Biochemist: The target is bacterial large ribosomal subunit protein uL22: MAEFKAHKHSVRMSPRKGRLVADLIRGKKVGEAVAILKNLETTCAEPILKTLNSAVANAHYQNEQNSELNVNLDALFVKSILIDGGTILKRMTPRAKGSGYKILKRTSHITIVVADCK

The starting nanobody, numbered sequentially along its chain, is: QVKLQESGGGLVQPGESLTLSCAVSVRDFSSYELGWYRQAPGKQREMVASIILGYLEFYLDSVKGRFTVSRDNTKNTVKLQMNSLKPEDTAIYYCNAKRNRDGRRYDYWGQGTQVTVSS

Co-folded model of the target and the binder:
């Protein structure tokens, strides 16, 4: 069984919302996962889709470099997807007379592993 | 019987555009990974562009941004739009179709079409 990995770090994405999307595609064939991601209305879908495409591109690249590898791209499935919390950007905005408030900008790290035949 | 027929090659000036087309004679066109390869005199054949899983496009770095691969499932054709052509793009261009089925990889090639970019 061949595995191919991709990472995307410091993505402006809520880890909580990202994990909901991750749960929808975990274990799916890549083609099915792409269809799910393209039909979602959440902003979390795009960075996850880009990371998935990178993992598939790594599989394709290795097929082109090594004719003996013979990875079946149609059988690739999402073996794992992990959404880790990243740096939270804290921003204080000025307010009149001695108070500010926080704006929290959450980030995530995305890791996707695709594999052939299981 | 899988048959691939390229067309659209020719002689052009630097900076001009060409569109290559490949007719793929198969029943299940959508199941094929489609691509374009090229071979210049004295060099090895190299992948120029491919479409995998029906949608994901992959390009050789030197043609990225200038070439666009596309497929038409109603006409069973794959096309390569080549813009801003350079003399180093001169080669025989081959259409390629690959199928992965039941753990086997099938690989089919066209006859090739000559593209010449004069200096």
């Amino acid at each position: 069984m061949a595995e191919f990995k991709a990472h995307k770090h410091s993505v402006r994405m809520s880890p909580r919302k990202g994990r909901l999307v991750a749960d929808l595609i975990r274990g799916k064939k890549v083609g099915e996962a792409v269809a799910i991601l393209k039909n979602l209305e959440t902003t979390c879908a795009e960075p996850i889709l880009k990371t998935l495409n990178s993992a598939v591109a790594n599989a394709h690249y290795q097929n082109e470099q090594n004719s003996e590898l013979n990875v079946n791209l149609d059988a690739l499935f999402v073996k794992s997807i992990l959404i880790d919390g990243g740096t939270i950007l804290k921003r204080m905005t000025p307010r009149a007379k001695g108070s500010g408030y926080k704006i929290l900008k959450r980030t995530s790290h995305i890791t996707i592993v695709v594999a052939d035949c299981k | 019987q899988v048959k691939l027929q390229e067309s659209g090659g020719g002689l052009v000036q630097p900076g001009e555009s060409l569109t290559l087309s490949c007719a793929v004679s198969v029943r299940d066109f959508s199941s094929y990974e489609l691509g374009w390869y090229r071979q210049a005199p004295g060099k090895q054949r190299e992948m120029v562009a491919s479409i995998i899983l029906g949608y994901l496009e992959f390009y050789l770095d030197s043609v990225k941004g200038r070439f666009t691969v596309s497929r038409d499932n109603t006409k069973n054709t794959v096309k390569l739009q080549m813009n801003s052509l350079k003399p180093e793009d001169t080669a025989i261009y081959y259409c390629n179709a690959k199928r992965n089925r039941d753990g086997r990889r099938y690989d089919y090639w066209g006859q090739g079409t000559q593209v010449t970019v004069s200096s």

Structural biologist: The structures and binding effects here, however plausible, are computed rather than measured.

Biochemist: The first round tries Y55P, replacing a CDR2 tyrosine that rests on target Val34 and hydrogen-bonds to target Asn53. Could it give the binder a tighter hold?

Structural biologist: No, the predicted hold is looser, and no reliable binding arrangement emerges. Proline lacks the aromatic ring and hydroxyl, and may also distort the loop.

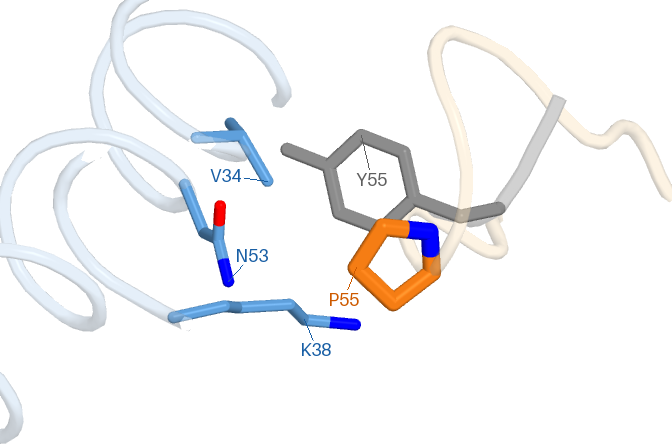
Y55P near target Val34, Lys38 and Asn53, with the old side chain gray, the new one orange and target residues blue. In every panel, a dashed line is a polar contact in that particular model; the text goes by what most predictions agree on, which may be fewer bonds.

Biochemist: Next come S50F, L53I and G103D. Binder Ser50 hydrogen-bonds to target His60, Leu53 meets target Val30, and Gly103 grazes target Asn70. Is this variant stronger or weaker than the best design so far?

Structural biologist: Weaker, by prediction, and its placement is uncertain. Phenylalanine would forfeit the serine's hydrogen bond, but any of the three substitutions could be responsible.

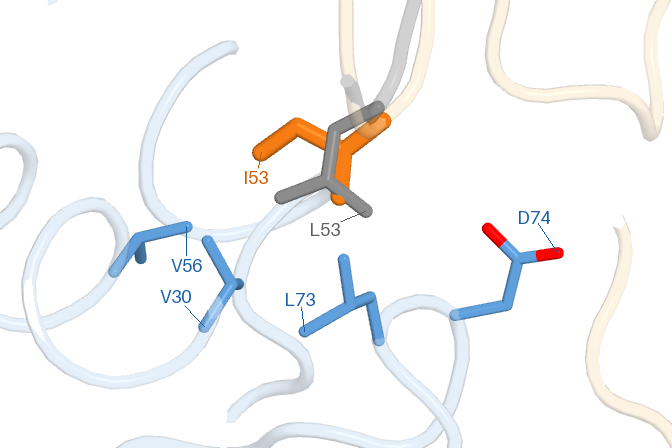
L53I beside target Val30, Val56, Leu73 and Asp74.

Biochemist: In CDR3, Lys98 forms a salt bridge with target Glu64, and Asn100 lies against target Asn72. Does K98Q with N100S weaken the interaction?

Structural biologist: Yes, it weakens the modelled interaction, leaving no dependable contacts to inspect. Perhaps the pair gives up charge attraction and packing with nothing in return.

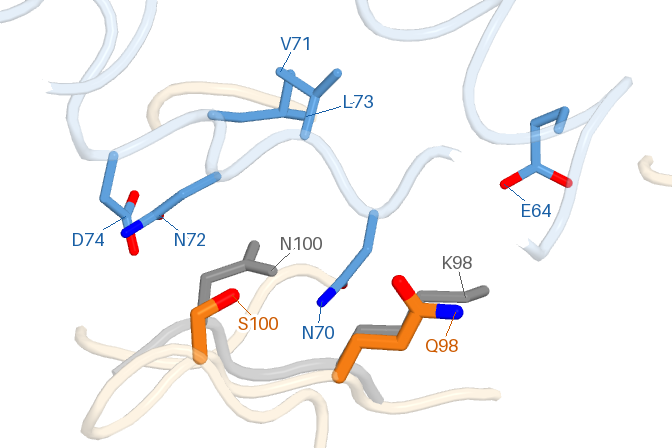
K98Q and N100S overlaid on the earlier pose, near target Glu64 and Asn72.

Biochemist: Could S50D, at the binder serine that bonds to target His60, tighten the hold?

Structural biologist: No, the predicted hold stays similar, so serine remains. Aspartate keeps the hydrogen bond but sits near the target's negative Glu64, which may cancel any benefit.

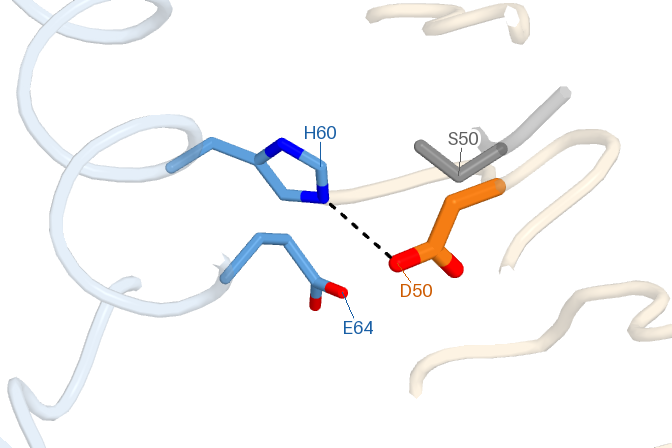
S50D with target His60 and Glu64.

Biochemist: Y55G changes the tyrosine touching target Val34 and Asn53 to glycine. A stronger binder or a weaker one?

Structural biologist: A weaker one is predicted, with no settled position on the target. Glycine offers flexibility where proline offers rigidity, so their shared result suggests the tyrosine side chain itself matters.

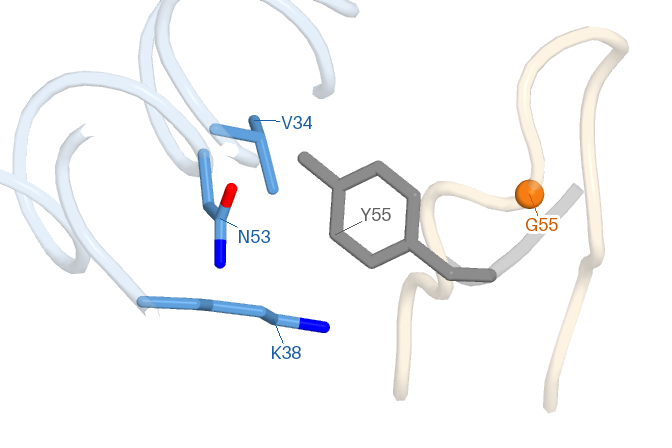
Y55G near target Val34, Lys38 and Asn53.

Biochemist: Does Y55H, putting a different ring at that same contact with target Val34 and Asn53, weaken the interaction?

Structural biologist: Yes, it is expected to, and the geometry becomes unclear. Histidine is aromatic and can hydrogen-bond, but may be too short to do both of tyrosine's jobs.

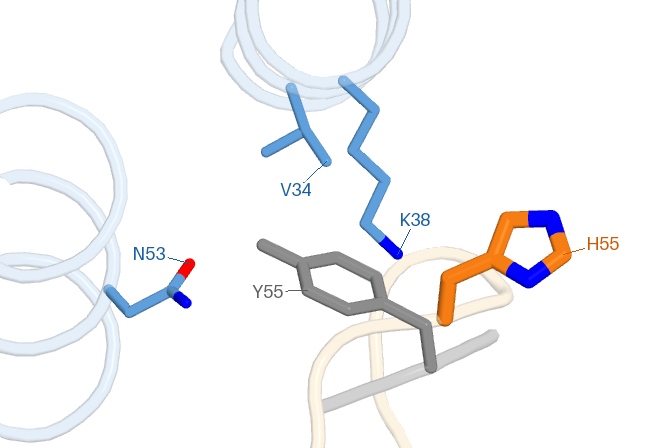
Y55H near target Val34, Lys38 and Asn53.

Biochemist: Binder Leu56 nestles against target Asn53 and Val56, while binder Gly103 brushes target Asn70. Could L56I with G103W give a tighter hold?

Structural biologist: No, the computed hold is looser, without a trustworthy arrangement. Isoleucine's branching near the backbone or tryptophan's bulk might interfere. The starting sequence is still the best design so far.

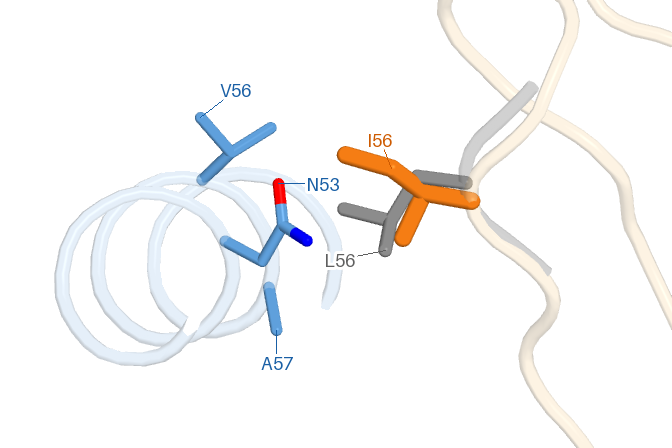
L56I beside target Asn53, Val56 and Ala57.

Biochemist: K98S and N100F replace the lysine paired with target Glu64 and the asparagine against target Asn72. Which describes this variant, stronger or weaker?

Structural biologist: A stronger predicted binder, so both substitutions carry forward. Binder Ser98 makes no lasting contact, but Phe100 spreads across the target's Asn70, Val71 and Asn72 loop, and the Gly103 backbone hydrogen-bonds to target Asn70. Binder Glu33 now neighbours target Asp74 instead of Glu64, which pairs with binder Arg105. Broader packing plausibly offsets losing the lysine, though neither substitution is tested alone.

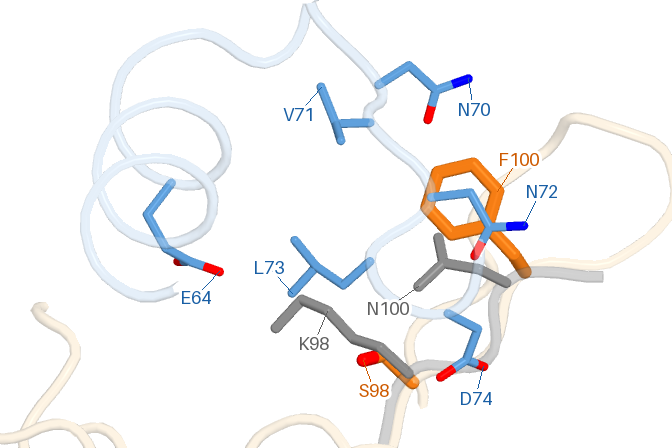
K98S and N100F with target Glu64, Asn70, Val71 and Asn72.

Biochemist: F100S and R105Q change that phenylalanine on the target loop and the arginine bridging to target Glu64. Do they weaken the interaction?

Structural biologist: Yes, greatly, in the prediction, and the binder cannot be placed with confidence. Losing both aromatic packing and a salt bridge is the likely cause, in unknown proportions.

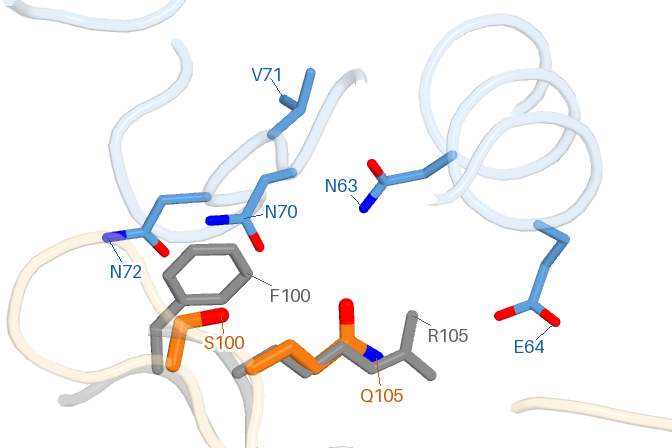
F100S and R105Q overlaid on the earlier pose, near target Glu64, Asn70, Val71 and Asn72.

Biochemist: Could S50D with Y55R tighten the hold? The serine bonds to target His60, and the tyrosine touches target Val34 and Asn53.

Structural biologist: No, the modelled hold is far looser, with no clear docking. S50D alone makes little difference in the starting design, so suspicion falls on arginine, a flexible, charged replacement for a flat ring.

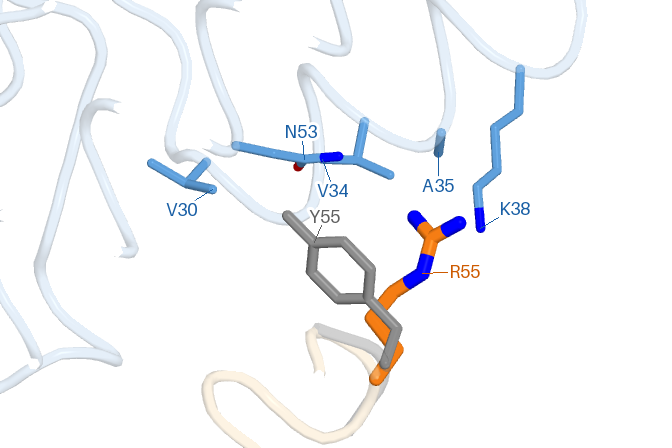
Y55R overlaid on the earlier pose, near target Val34, Lys38 and Asn53.

Biochemist: E33N replaces the CDR1 glutamate lying near target Asp74. Is the result stronger or weaker than the best design so far?

Structural biologist: Far stronger, by prediction, and it is kept. Binder Asn33 only skims target Leu73, so the gain probably comes from removing repulsion between negative charges. A substitution can help while adding almost no contact.

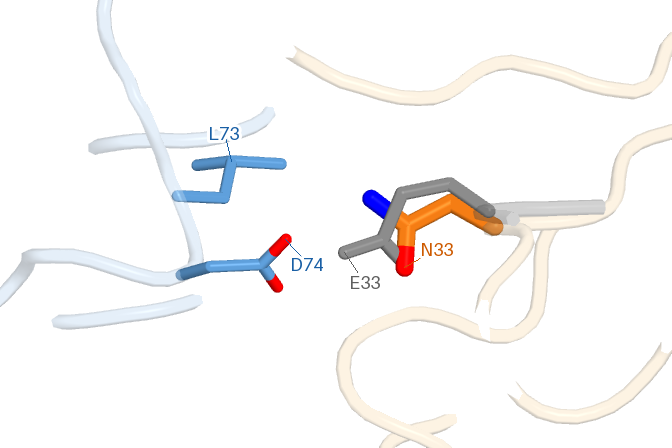
E33N beside target Leu73 and Asp74.

Biochemist: This round combines S50L, F100I and R105H, at residues that respectively engage the target's His60, its Asn70 to Asn72 loop and its Glu64. Does that weaken the interaction?

Structural biologist: Yes, predicted binding falls sharply, and no convincing complex forms. A hydrogen bond, aromatic packing and a salt bridge are all at risk, since histidine is mostly uncharged, but their effects cannot be separated.

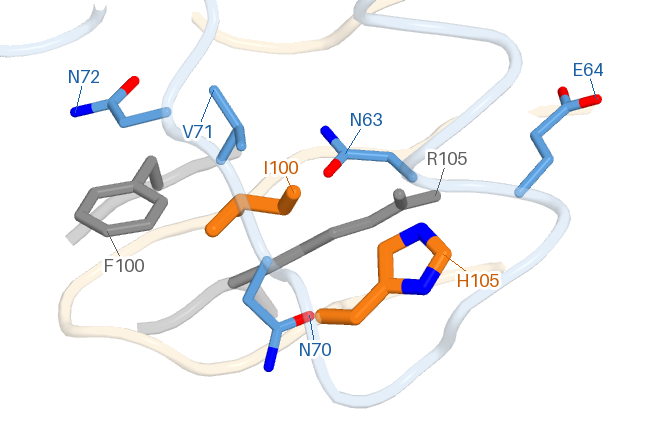
F100I and R105H near target Glu64, Asn70, Val71 and Asn72.

Biochemist: Binder Leu53 now sits against target Val30, Leu73 and Asp74. Could L53R give a tighter hold?

Structural biologist: No, a far looser one is predicted. Arginine forms a salt bridge with target Asp74 but abandons Val30 and Leu73. Elsewhere, binder Ile52 loses target His60, while binder Tyr55 gains target Gly31 and Arg105 adds a backbone hydrogen bond to target Asn70. The hydrophobic packing appears to be worth more than the new charge pair.

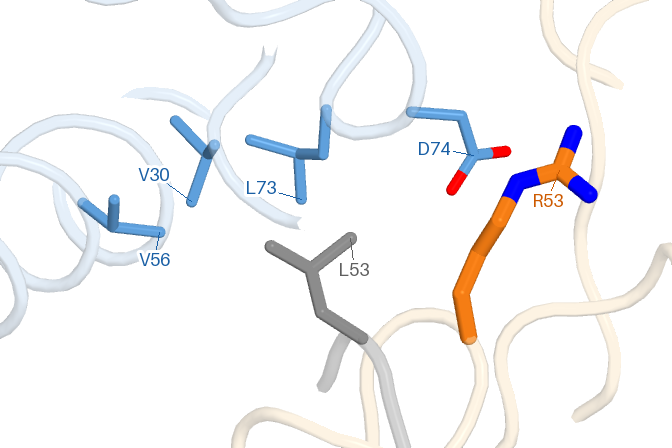
L53R among target Val30, Val56, Leu73 and Asp74.

Biochemist: R105E replaces the binder arginine that pairs with target Glu64. Stronger or weaker?

Structural biologist: Much weaker, as computed, with no well-defined placement. Reversing the charge probably turns attraction into repulsion, and this single substitution points directly to the arginine's importance.

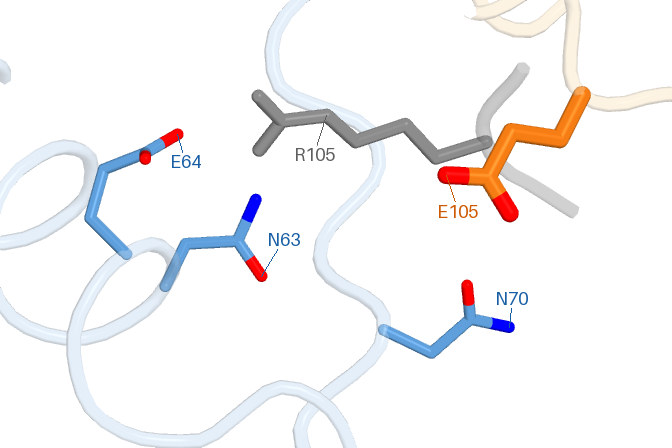
R105E overlaid on the earlier pose, near target Asn63, Glu64 and Asn70.

Biochemist: Do L34M, F58V and Y106R together weaken the interaction? Binder Phe58 lies against target Ala57, His60 and Tyr61, while binder Leu34 and Tyr106 have no consistent target contact.

Structural biologist: No, the predicted interaction tightens, and all three are kept. Binder Val58 retains phenylalanine's partners, while Met34 and Arg106 still make no regular contact. Binder Met47 shifts from target His60 to Tyr61, and new backbone hydrogen bonds link binder Tyr59 to target Tyr61 and binder Arg105 to target Asn70. The smaller valine may let the surfaces settle closer, but the credit belongs to the set.

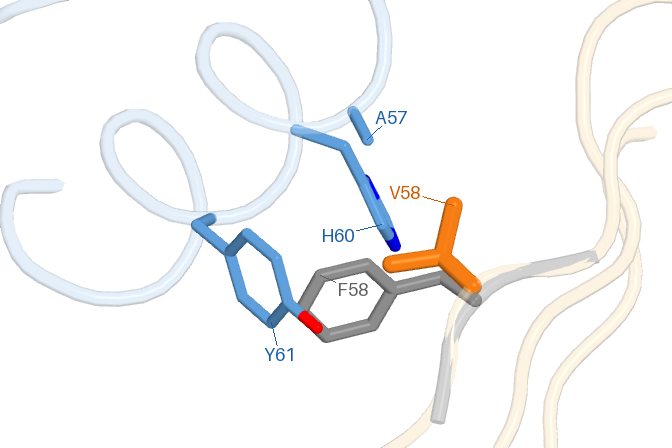
F58V against target Ala57, His60 and Tyr61.

Biochemist: Could S50T with R105F tighten the hold? The serine touches and hydrogen-bonds to target His60, and the arginine engages target Glu64 and Asn70.

Structural biologist: No, the expected hold is much looser, and the contacts are unresolved. Phenylalanine cannot form the salt bridge, which may be explanation enough, so threonine's own effect stays unknown.

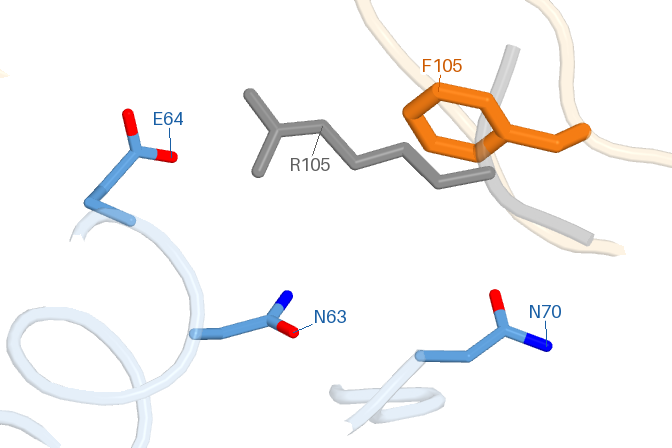
R105F overlaid on the earlier pose, near target Asn63, Glu64 and Asn70.

Biochemist: Binder Leu56 touches target Asn53, Val56 and Ala57, and binder Val58 touches target Ala57, His60 and Tyr61. Does L56I with V58G make a stronger binder or a weaker one?

Structural biologist: A far weaker one, by prediction. Isoleucine loses target Ala57, and glycine makes no stable contact. Binder Met47 and Tyr59 let go of target Tyr61, and binder Ser50 loses its packing against target His60. Binder Met47 and Ile52 pick up target His60 and Val56, respectively, apparently too little to repay the thinner packing along this helix.

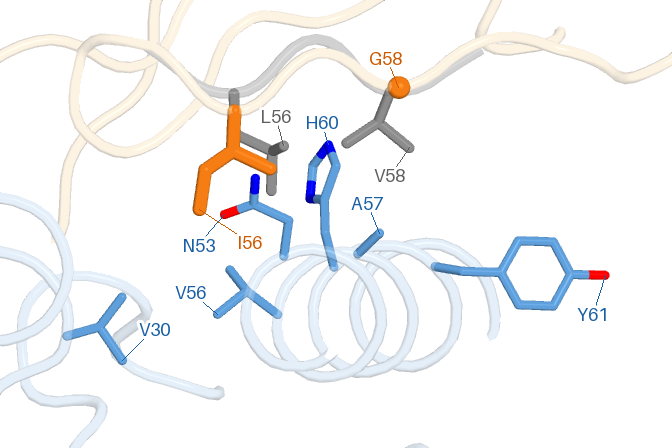
L56I and V58G near target Asn53, Val56, Ala57, His60 and Tyr61.

Biochemist: Which design comes out best overall?

Structural biologist: The one carrying E33N, L34M, F58V, K98S, N100F and Y106R, predicted to bind far better than the start: QVKLQESGGGLVQPGESLTLSCAVSVRDFSSYNMGWYRQAPGKQREMVASIILGYLEVYLDSVKGRFTVSRDNTKNTVKLQMNSLKPEDTAIYYCNASRFRDGRRRDYWGQGTQVTVSS

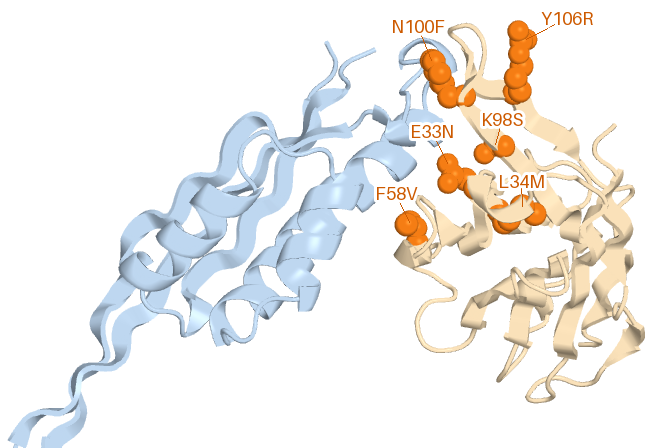
The final complex, with the target pale blue, the binder pale orange and side chains that differ from the start as orange spheres.

Biochemist: What does this target want from a binder?

Structural biologist: The predictions favor hydrophobic CDR2 packing along its helices: tyrosine at binder position 55 for target Val34 and Asn53, leucine at 53 for target Val30 and Leu73, and support from binder Ile52, Leu56 and Val58. Position 50 suits a small hydrogen-bonding partner for target His60. In CDR3, they favor phenylalanine at 100 across the target loop and arginine at 105 opposite target Glu64, which framework Tyr37 also hydrogen-bonds to. The preferences at 56, 58 and 100 rest on combined substitutions and are less certain.

They argue against negative charge at binder positions 33 and 105, near the target's acidic residues, against replacing the binder's Tyr55, and against trading hydrophobic packing for a salt bridge at position 53.